Biochemist: The target is a helix-turn-helix transcriptional regulator from Oceanospirillales.

Target sequence: MQFSVFIQKHGDDEVAAMLGVKKRTVSSWRRMERAPTPEQAYNIIEKTQQVVDWQGIYQPYVTYRKRQKSKKQSMLTQHNTQQTTNKH

Starting nanobody, numbered sequentially along the chain: EVQLVESGGGLVQAGESLRLSCAASGSLGRILYMGWYRQPPGKQREGVAAIFANGSTKYAESVKGRFAISKANAKNTVYLQMNSLRPEDTAVYYCKVLEAYASYWGQGTQVTVSS

Structural biologist: However plausible they seem, all the structures and binding effects here are computed, not measured.

Biochemist: In the binder, R30 hydrogen-bonds to target Q49's backbone, K96 forms a salt bridge with target E14, and S103 grazes target H10. Does R30M/K96R/S103D reduce predicted affinity?

Structural biologist: Yes, sharply, and no reliable pose emerges. Methionine lacks arginine's side-chain donors, and D103 may bring unwelcome charge near acidic E14, but the effects can't be separated.

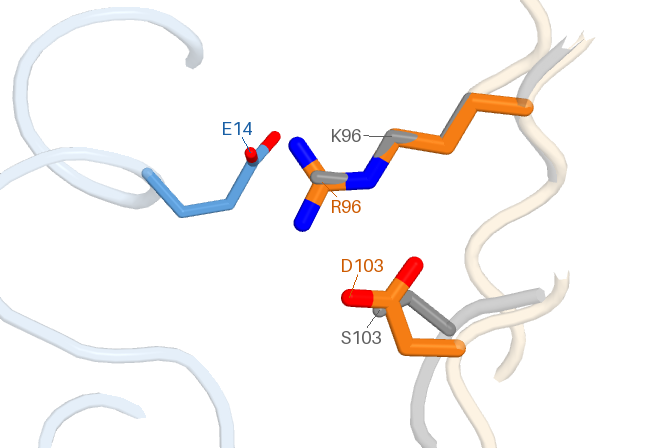
K96R and S103D overlaid on the earlier pose by target E14, with old side chains gray, new ones orange and target residues blue. In every panel, a dashed line is a polar contact in that particular model; some don't hold up in repeat predictions, and the text doesn't count them.

Biochemist: Binder N54 skims target E46 and Q49, while A100 lies against target V51 and bonds to target H10 through its backbone. Judge R30P/N54G/A100P: does predicted binding drop?

Structural biologist: Yes, steeply, with no dependable placement. All three swaps alter backbone flexibility, so the loops may change shape.

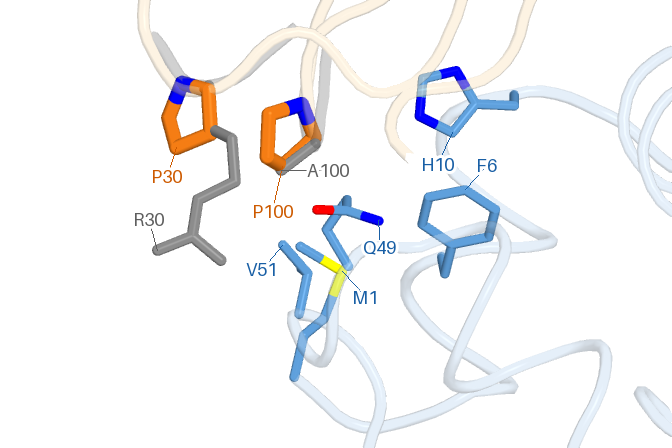
A100P and R30P overlaid on the earlier pose near target H10, Q49 and V51.

Biochemist: Binder F52 rests on target M18 and K47, A53 on target Q49, and L98 on target H10 and E14. Is F52L/A53L/L98F a predicted improvement?

Structural biologist: No, a big step backward, and the docking is uncertain. All three stay hydrophobic, so shape is the likelier problem.

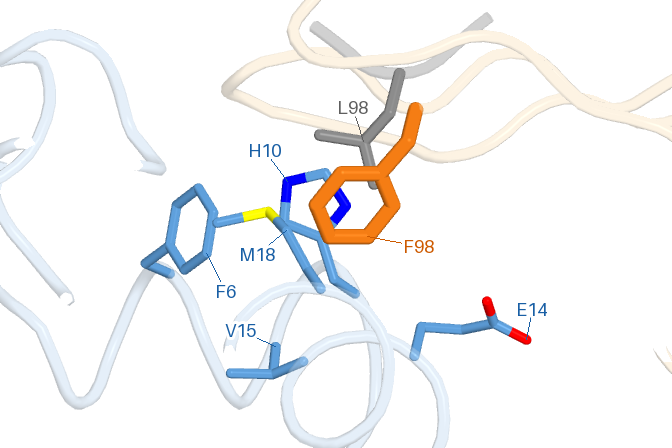
L98F among target F6, H10, E14 and M18.

Biochemist: Binder L32 nestles among target F6, M18, T48 and Q49, and Y101 meets target M1 and K9. Where does L32Q/N54D/Y101T stand in predicted binding?

Structural biologist: Far behind the current lead, without a credible pose. A polar glutamine probably suits that largely greasy patch poorly, and threonine offers less surface than tyrosine.

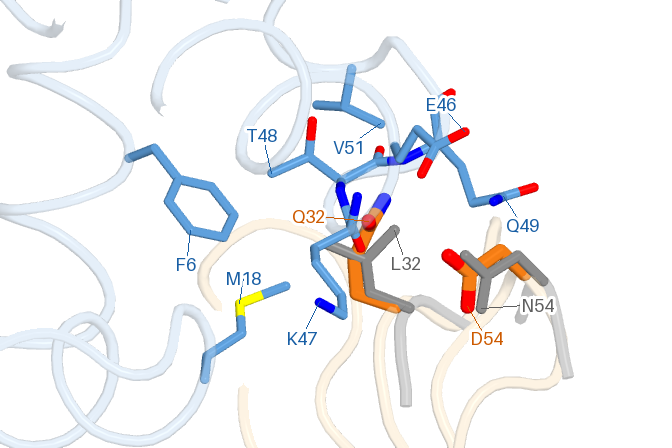
L32Q and N54D overlaid on the earlier pose near target F6, M18, K47 and Q49.

Biochemist: Binder S56 just reaches target K47. Does L32T/S56L/K96R, which also alters the packing leucine and the lysine paired with target E14, reduce predicted affinity?

Structural biologist: Yes, greatly, leaving the pose unresolved. Threonine may underfill the leucine's site. Arginine keeps the charge at 96 but may fit differently.

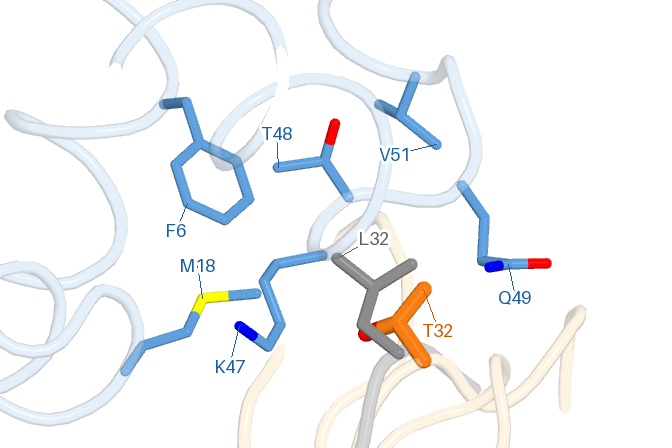
L32T overlaid on the earlier pose among target F6, M18, T48 and Q49.

Biochemist: Judge A53G/N54D/S56G, in the CDR2 stretch facing target E46, K47 and Q49: does predicted binding drop?

Structural biologist: Yes, it drops, and the placement is unreliable. Two new glycines could loosen the loop, and G53 gives up the methyl that touched Q49.

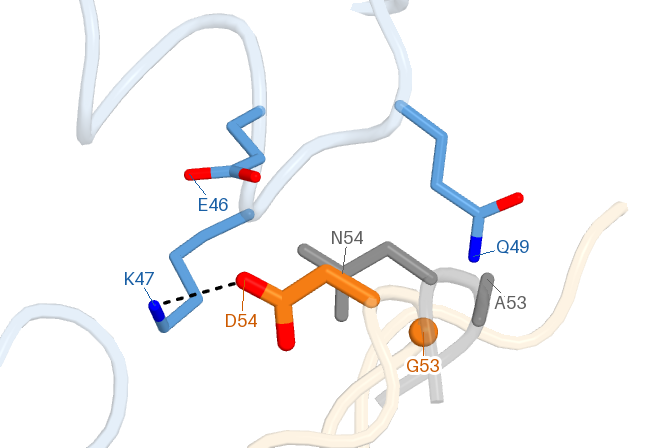
N54D and A53G beside target E46, K47 and Q49.

Biochemist: Binder E99, like A100, holds target H10 through its backbone, and R30 leans on target Q49. Is R30T/E99Q/A100L a predicted improvement?

Structural biologist: No, a step backward, with no trustworthy pose. Backbone bonds could survive these swaps, so the old contacts offer no clear explanation.

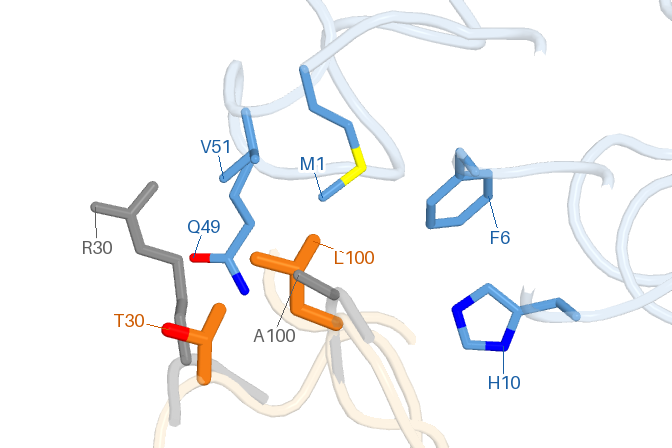
A100L and R30T near target H10, Q49 and V51.

Biochemist: Binder Y33 hydrogen-bonds to target E14 and shares target M18 with L32, while A102 brushes target H10. Where does L32F/Y33A/A102K stand in predicted binding?

Structural biologist: Far behind, with no settled pose. Phenylalanine may crowd the leucine's site while alanine leaves a gap next door.

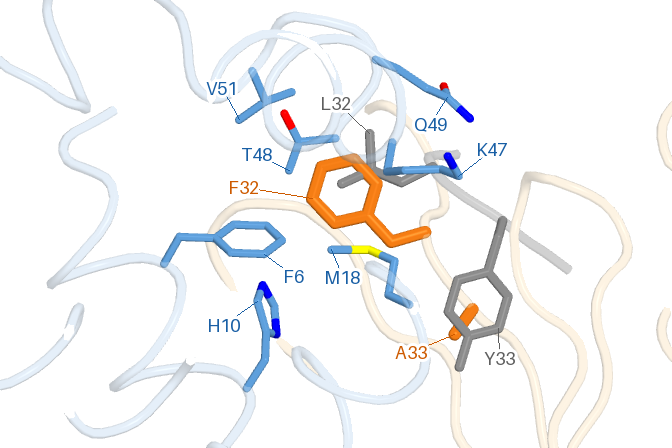
L32F and Y33A near target F6, M18 and T48.

Biochemist: Does F52W/L98M/A100D reduce predicted affinity? It replaces binder residues lying against target M18, H10 and V51, respectively.

Structural biologist: Yes, heavily, and no convincing complex forms. Tryptophan may be too bulky, and aspartate beside hydrophobic V51 could be costly to strip of water.

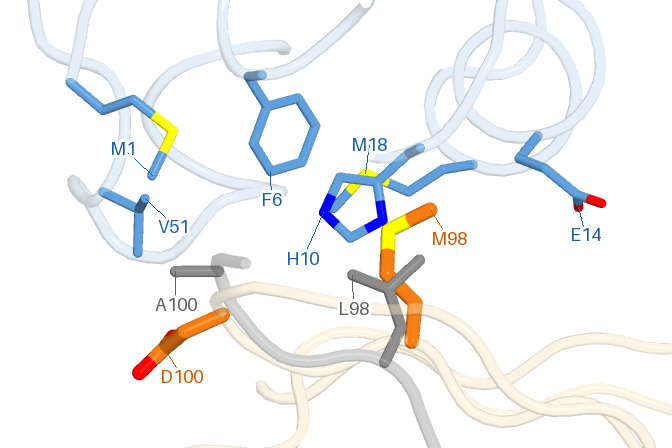
L98M and A100D near target H10, E14 and V51.

Biochemist: Binder Y33 bonds to target E14, F52 covers target M18 and K47, and N54 hardly reaches the target. Judge Y33M/F52Y/N54D: does predicted binding drop?

Structural biologist: No, it climbs substantially, making this the current lead. Binder D54 forms a salt bridge with target K47, and S56 gains a hydrogen bond to that lysine. Y52 keeps M18, while M33 only grazes E14. Binder L32 loses target M18, and Y101 loses target K9.

Pairing K47 with an acid plausibly outweighs those losses. But N54D also appeared in two losing variants, so its value may depend on the accompanying swaps.

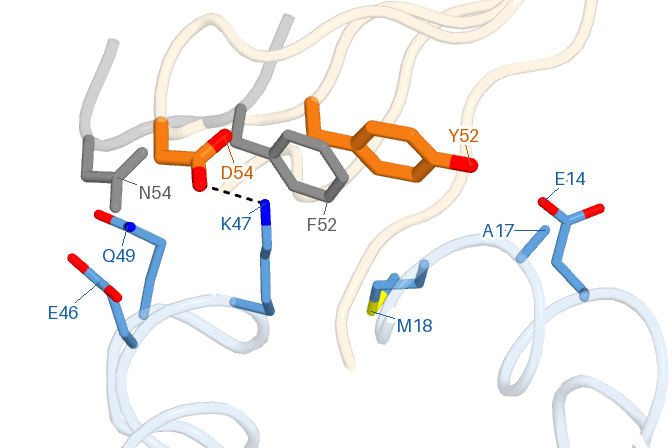
F52Y and N54D near target M18, E46 and K47.

Biochemist: Binder L32 now sits on target F6, T48 and Q49, A53 touches Q49, and K96 pairs with target E14. Is L32I/A53R/K96I a predicted improvement?

Structural biologist: No, a large step backward, without a reliable pose. Isoleucine cannot make the salt bridge, and arginine may not fit where alanine did.

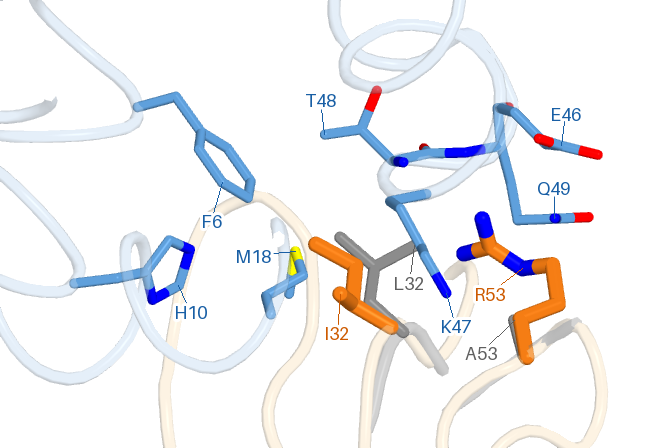
L32I and A53R overlaid on the earlier pose near target F6, K47 and Q49.

Biochemist: Binder R30 bonds to target Q49's backbone, S56 to target K47, and A100 to target H10. Where does R30I/S56D/A100P stand in predicted binding?

Structural biologist: Ahead, so it becomes the current lead. Binder I30 lies against Q49 without the hydrogen bond, and D56 gives K47 a second salt bridge. P100 retains the backbone bond to H10 and contact with target V51. The added charge pairing and a stiffer CDR3 may both help, though A100P lost in different company earlier.

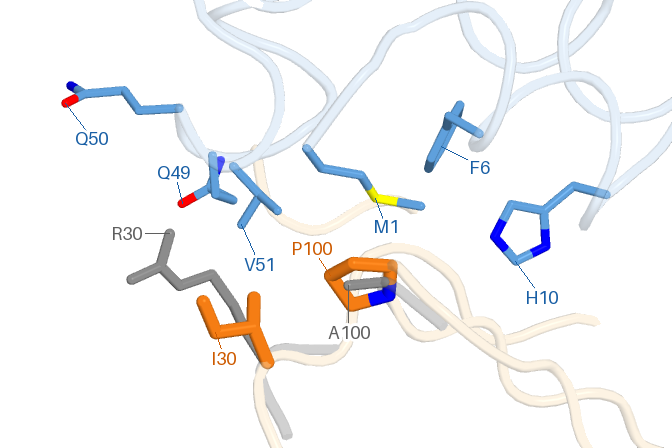
A100P and R30I near target H10, Q49 and V51.

Biochemist: Binder M33 skims target E14, and D54 and D56 both pair with target K47. Does M33Y/D54Q/D56S reduce predicted affinity?

Structural biologist: Yes, severely. Binder Y33 regains E14's hydrogen bond, and Y33 and L32 both touch target M18 again. Y52 bonds to M18's backbone and rests on K47. However, Q54 merely lies against target E46, S56 scarcely reaches K47, and framework Y37 loses its bond to E14. Losing both salt bridges to K47 probably outweighs the gains.

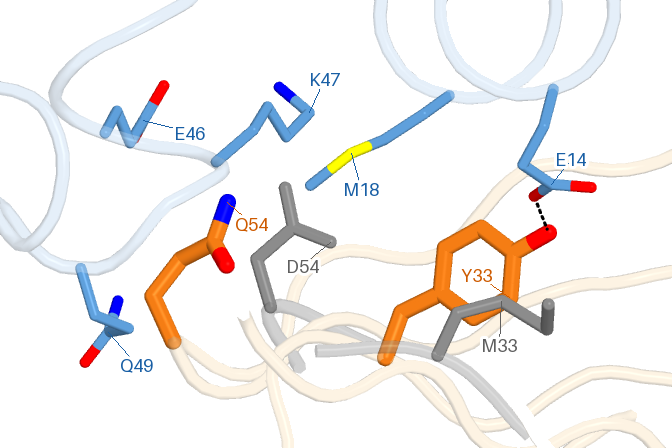
D54Q and M33Y near target E14, M18, E46 and K47.

Biochemist: Binder L98 now contacts target F6, H10, E14 and M18, K96 pairs with E14, and Y101 covers target M1. Judge K96E/L98M/Y101L: does predicted binding drop?

Structural biologist: Yes, steeply, and the pose is uncertain. Glutamate at 96 would face another glutamate, likely turning attraction into repulsion.

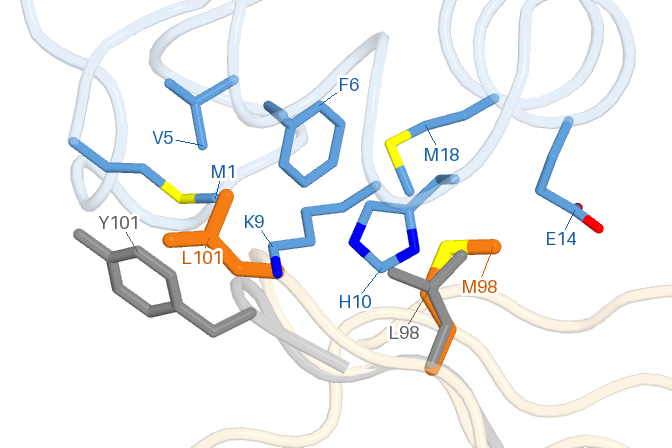
L98M and Y101L overlaid on the earlier pose near target M1, F6, H10 and M18.

Biochemist: Binder M33 brushes target E14, Y52 rests on target M18, and Y101 on target M1. Is M33Y/Y52N/Y101F a predicted improvement?

Structural biologist: No, a major step backward. Y33 lies against target E14 and A17, and N52 touches M18 and bonds to its backbone. F101 keeps M1 and adds target V51 and a backbone bond to target K9. Binder L32 regains M18, but L32 and A53 both leave target Q49. That shift, or losing the ring at 52, may be costly, though the contacts don't fully explain so large a fall.

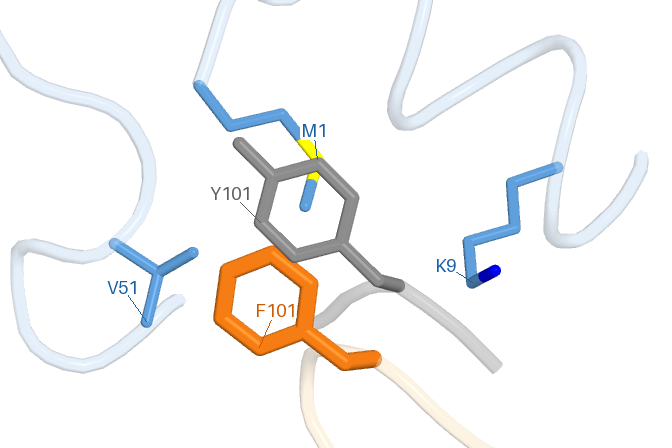
Y101F beside target M1, K9 and V51.

Biochemist: Binder D54 pairs with target K47 close to acidic target E46, L98 sits against target F6 and M18, and E99's backbone holds target H10. Where does D54E/L98N/E99Y stand in predicted binding?

Structural biologist: Far behind, with no credible placement. Asparagine puts a polar group in a partly hydrophobic site, and the longer acid at 54 might stray toward E46.

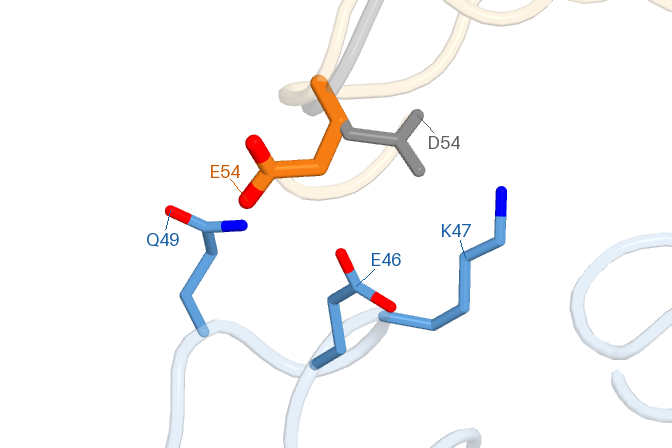
D54E overlaid on the earlier pose beside target E46, K47 and Q49.

Biochemist: Does L32G/Y52E/Y101I reduce predicted affinity? The outgoing binder residues cover target F6, M18 and M1, respectively.

Structural biologist: Yes, drastically, and the docking is unresolved. Removing a leucine and two rings probably strips away too much packing surface.

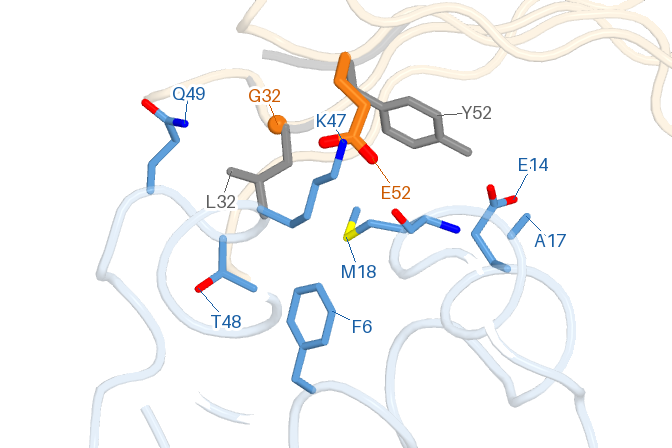
L32G and Y52E overlaid on the earlier pose near target F6, M18 and T48.

Biochemist: Binder I30 touches target Q49, and L32 and L98 share target F6. Judge I30M/L32Y/L98K: does predicted binding drop?

Structural biologist: Yes, sharply, with no dependable pose. Tyrosine may be too large at 32, and lysine at 98 could bury a charge despite target E14 being nearby.

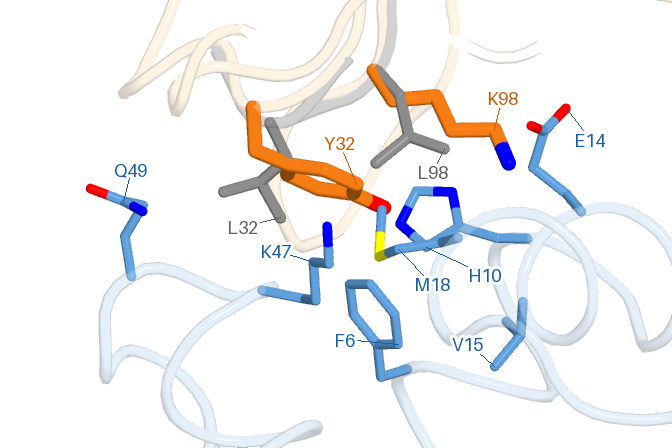
L32Y and L98K overlaid on the earlier pose near target F6, E14 and M18.

Biochemist: Binder K58 bonds to target A17's backbone, while L32 and Y52 rest on target F6 and M18, respectively. Is L32K/Y52V/K58N a predicted improvement?

Structural biologist: No, a large step backward, again without a reliable pose. Lysine puts charge by F6, valine would cover less of M18, and asparagine may fall short of A17.

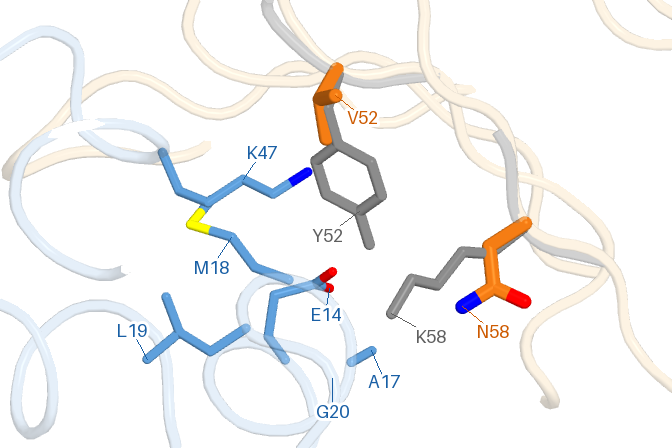
K58N and Y52V overlaid on the earlier pose near target A17 and M18.

Biochemist: Which design is best overall?

Structural biologist: The one combining Y33M/F52Y/N54D with R30I/S56D/A100P. Its predicted binding is far better than the starting design's, though the modelled interface is only moderately certain.

Final sequence: EVQLVESGGGLVQAGESLRLSCAASGSLGIILMMGWYRQPPGKQREGVAAIYADGDTKYAESVKGRFAISKANAKNTVYLQMNSLRPEDTAVYYCKVLEPYASYWGQGTQVTVSS

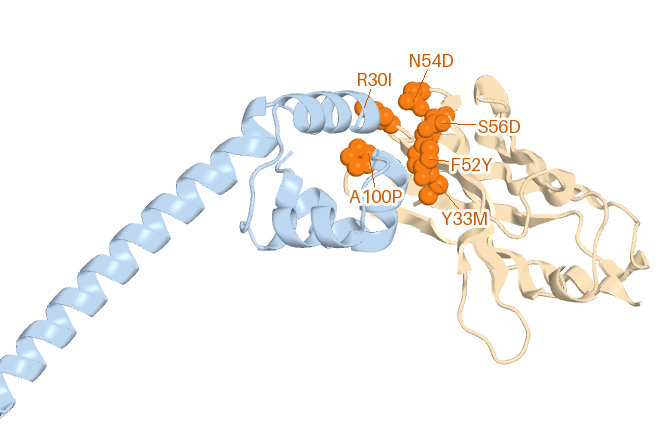
The final complex, with the target pale blue, the binder pale orange and side chains that differ from the start as orange spheres.

Biochemist: What does this target want from a binder?

Structural biologist: The predictions favor matched charges around a close-fitting hydrophobic center. Binder aspartates at 54 and 56 pair with target K47, while binder K96 and Y37 hold target E14. Leucines at binder positions 32 and 98 cover target F6, with L98 and Y52 on target M18. Every variant replacing either leucine or K96 fares much worse.

Around the edge, binder I30 and a small A53 meet target Q49, K58 bonds to target A17, and Y101 covers target M1. The backbone of E99 and P100 holds target H10.

The predictions argue against removing the acids by K47, placing an acid at 96, resizing the leucines or making them polar, and giving up the ring at 52. Extra hydrogen bonds elsewhere need not repay those losses. Since every variant carries three swaps, these preferences are inferences from combinations, and no single swap's effect is isolated.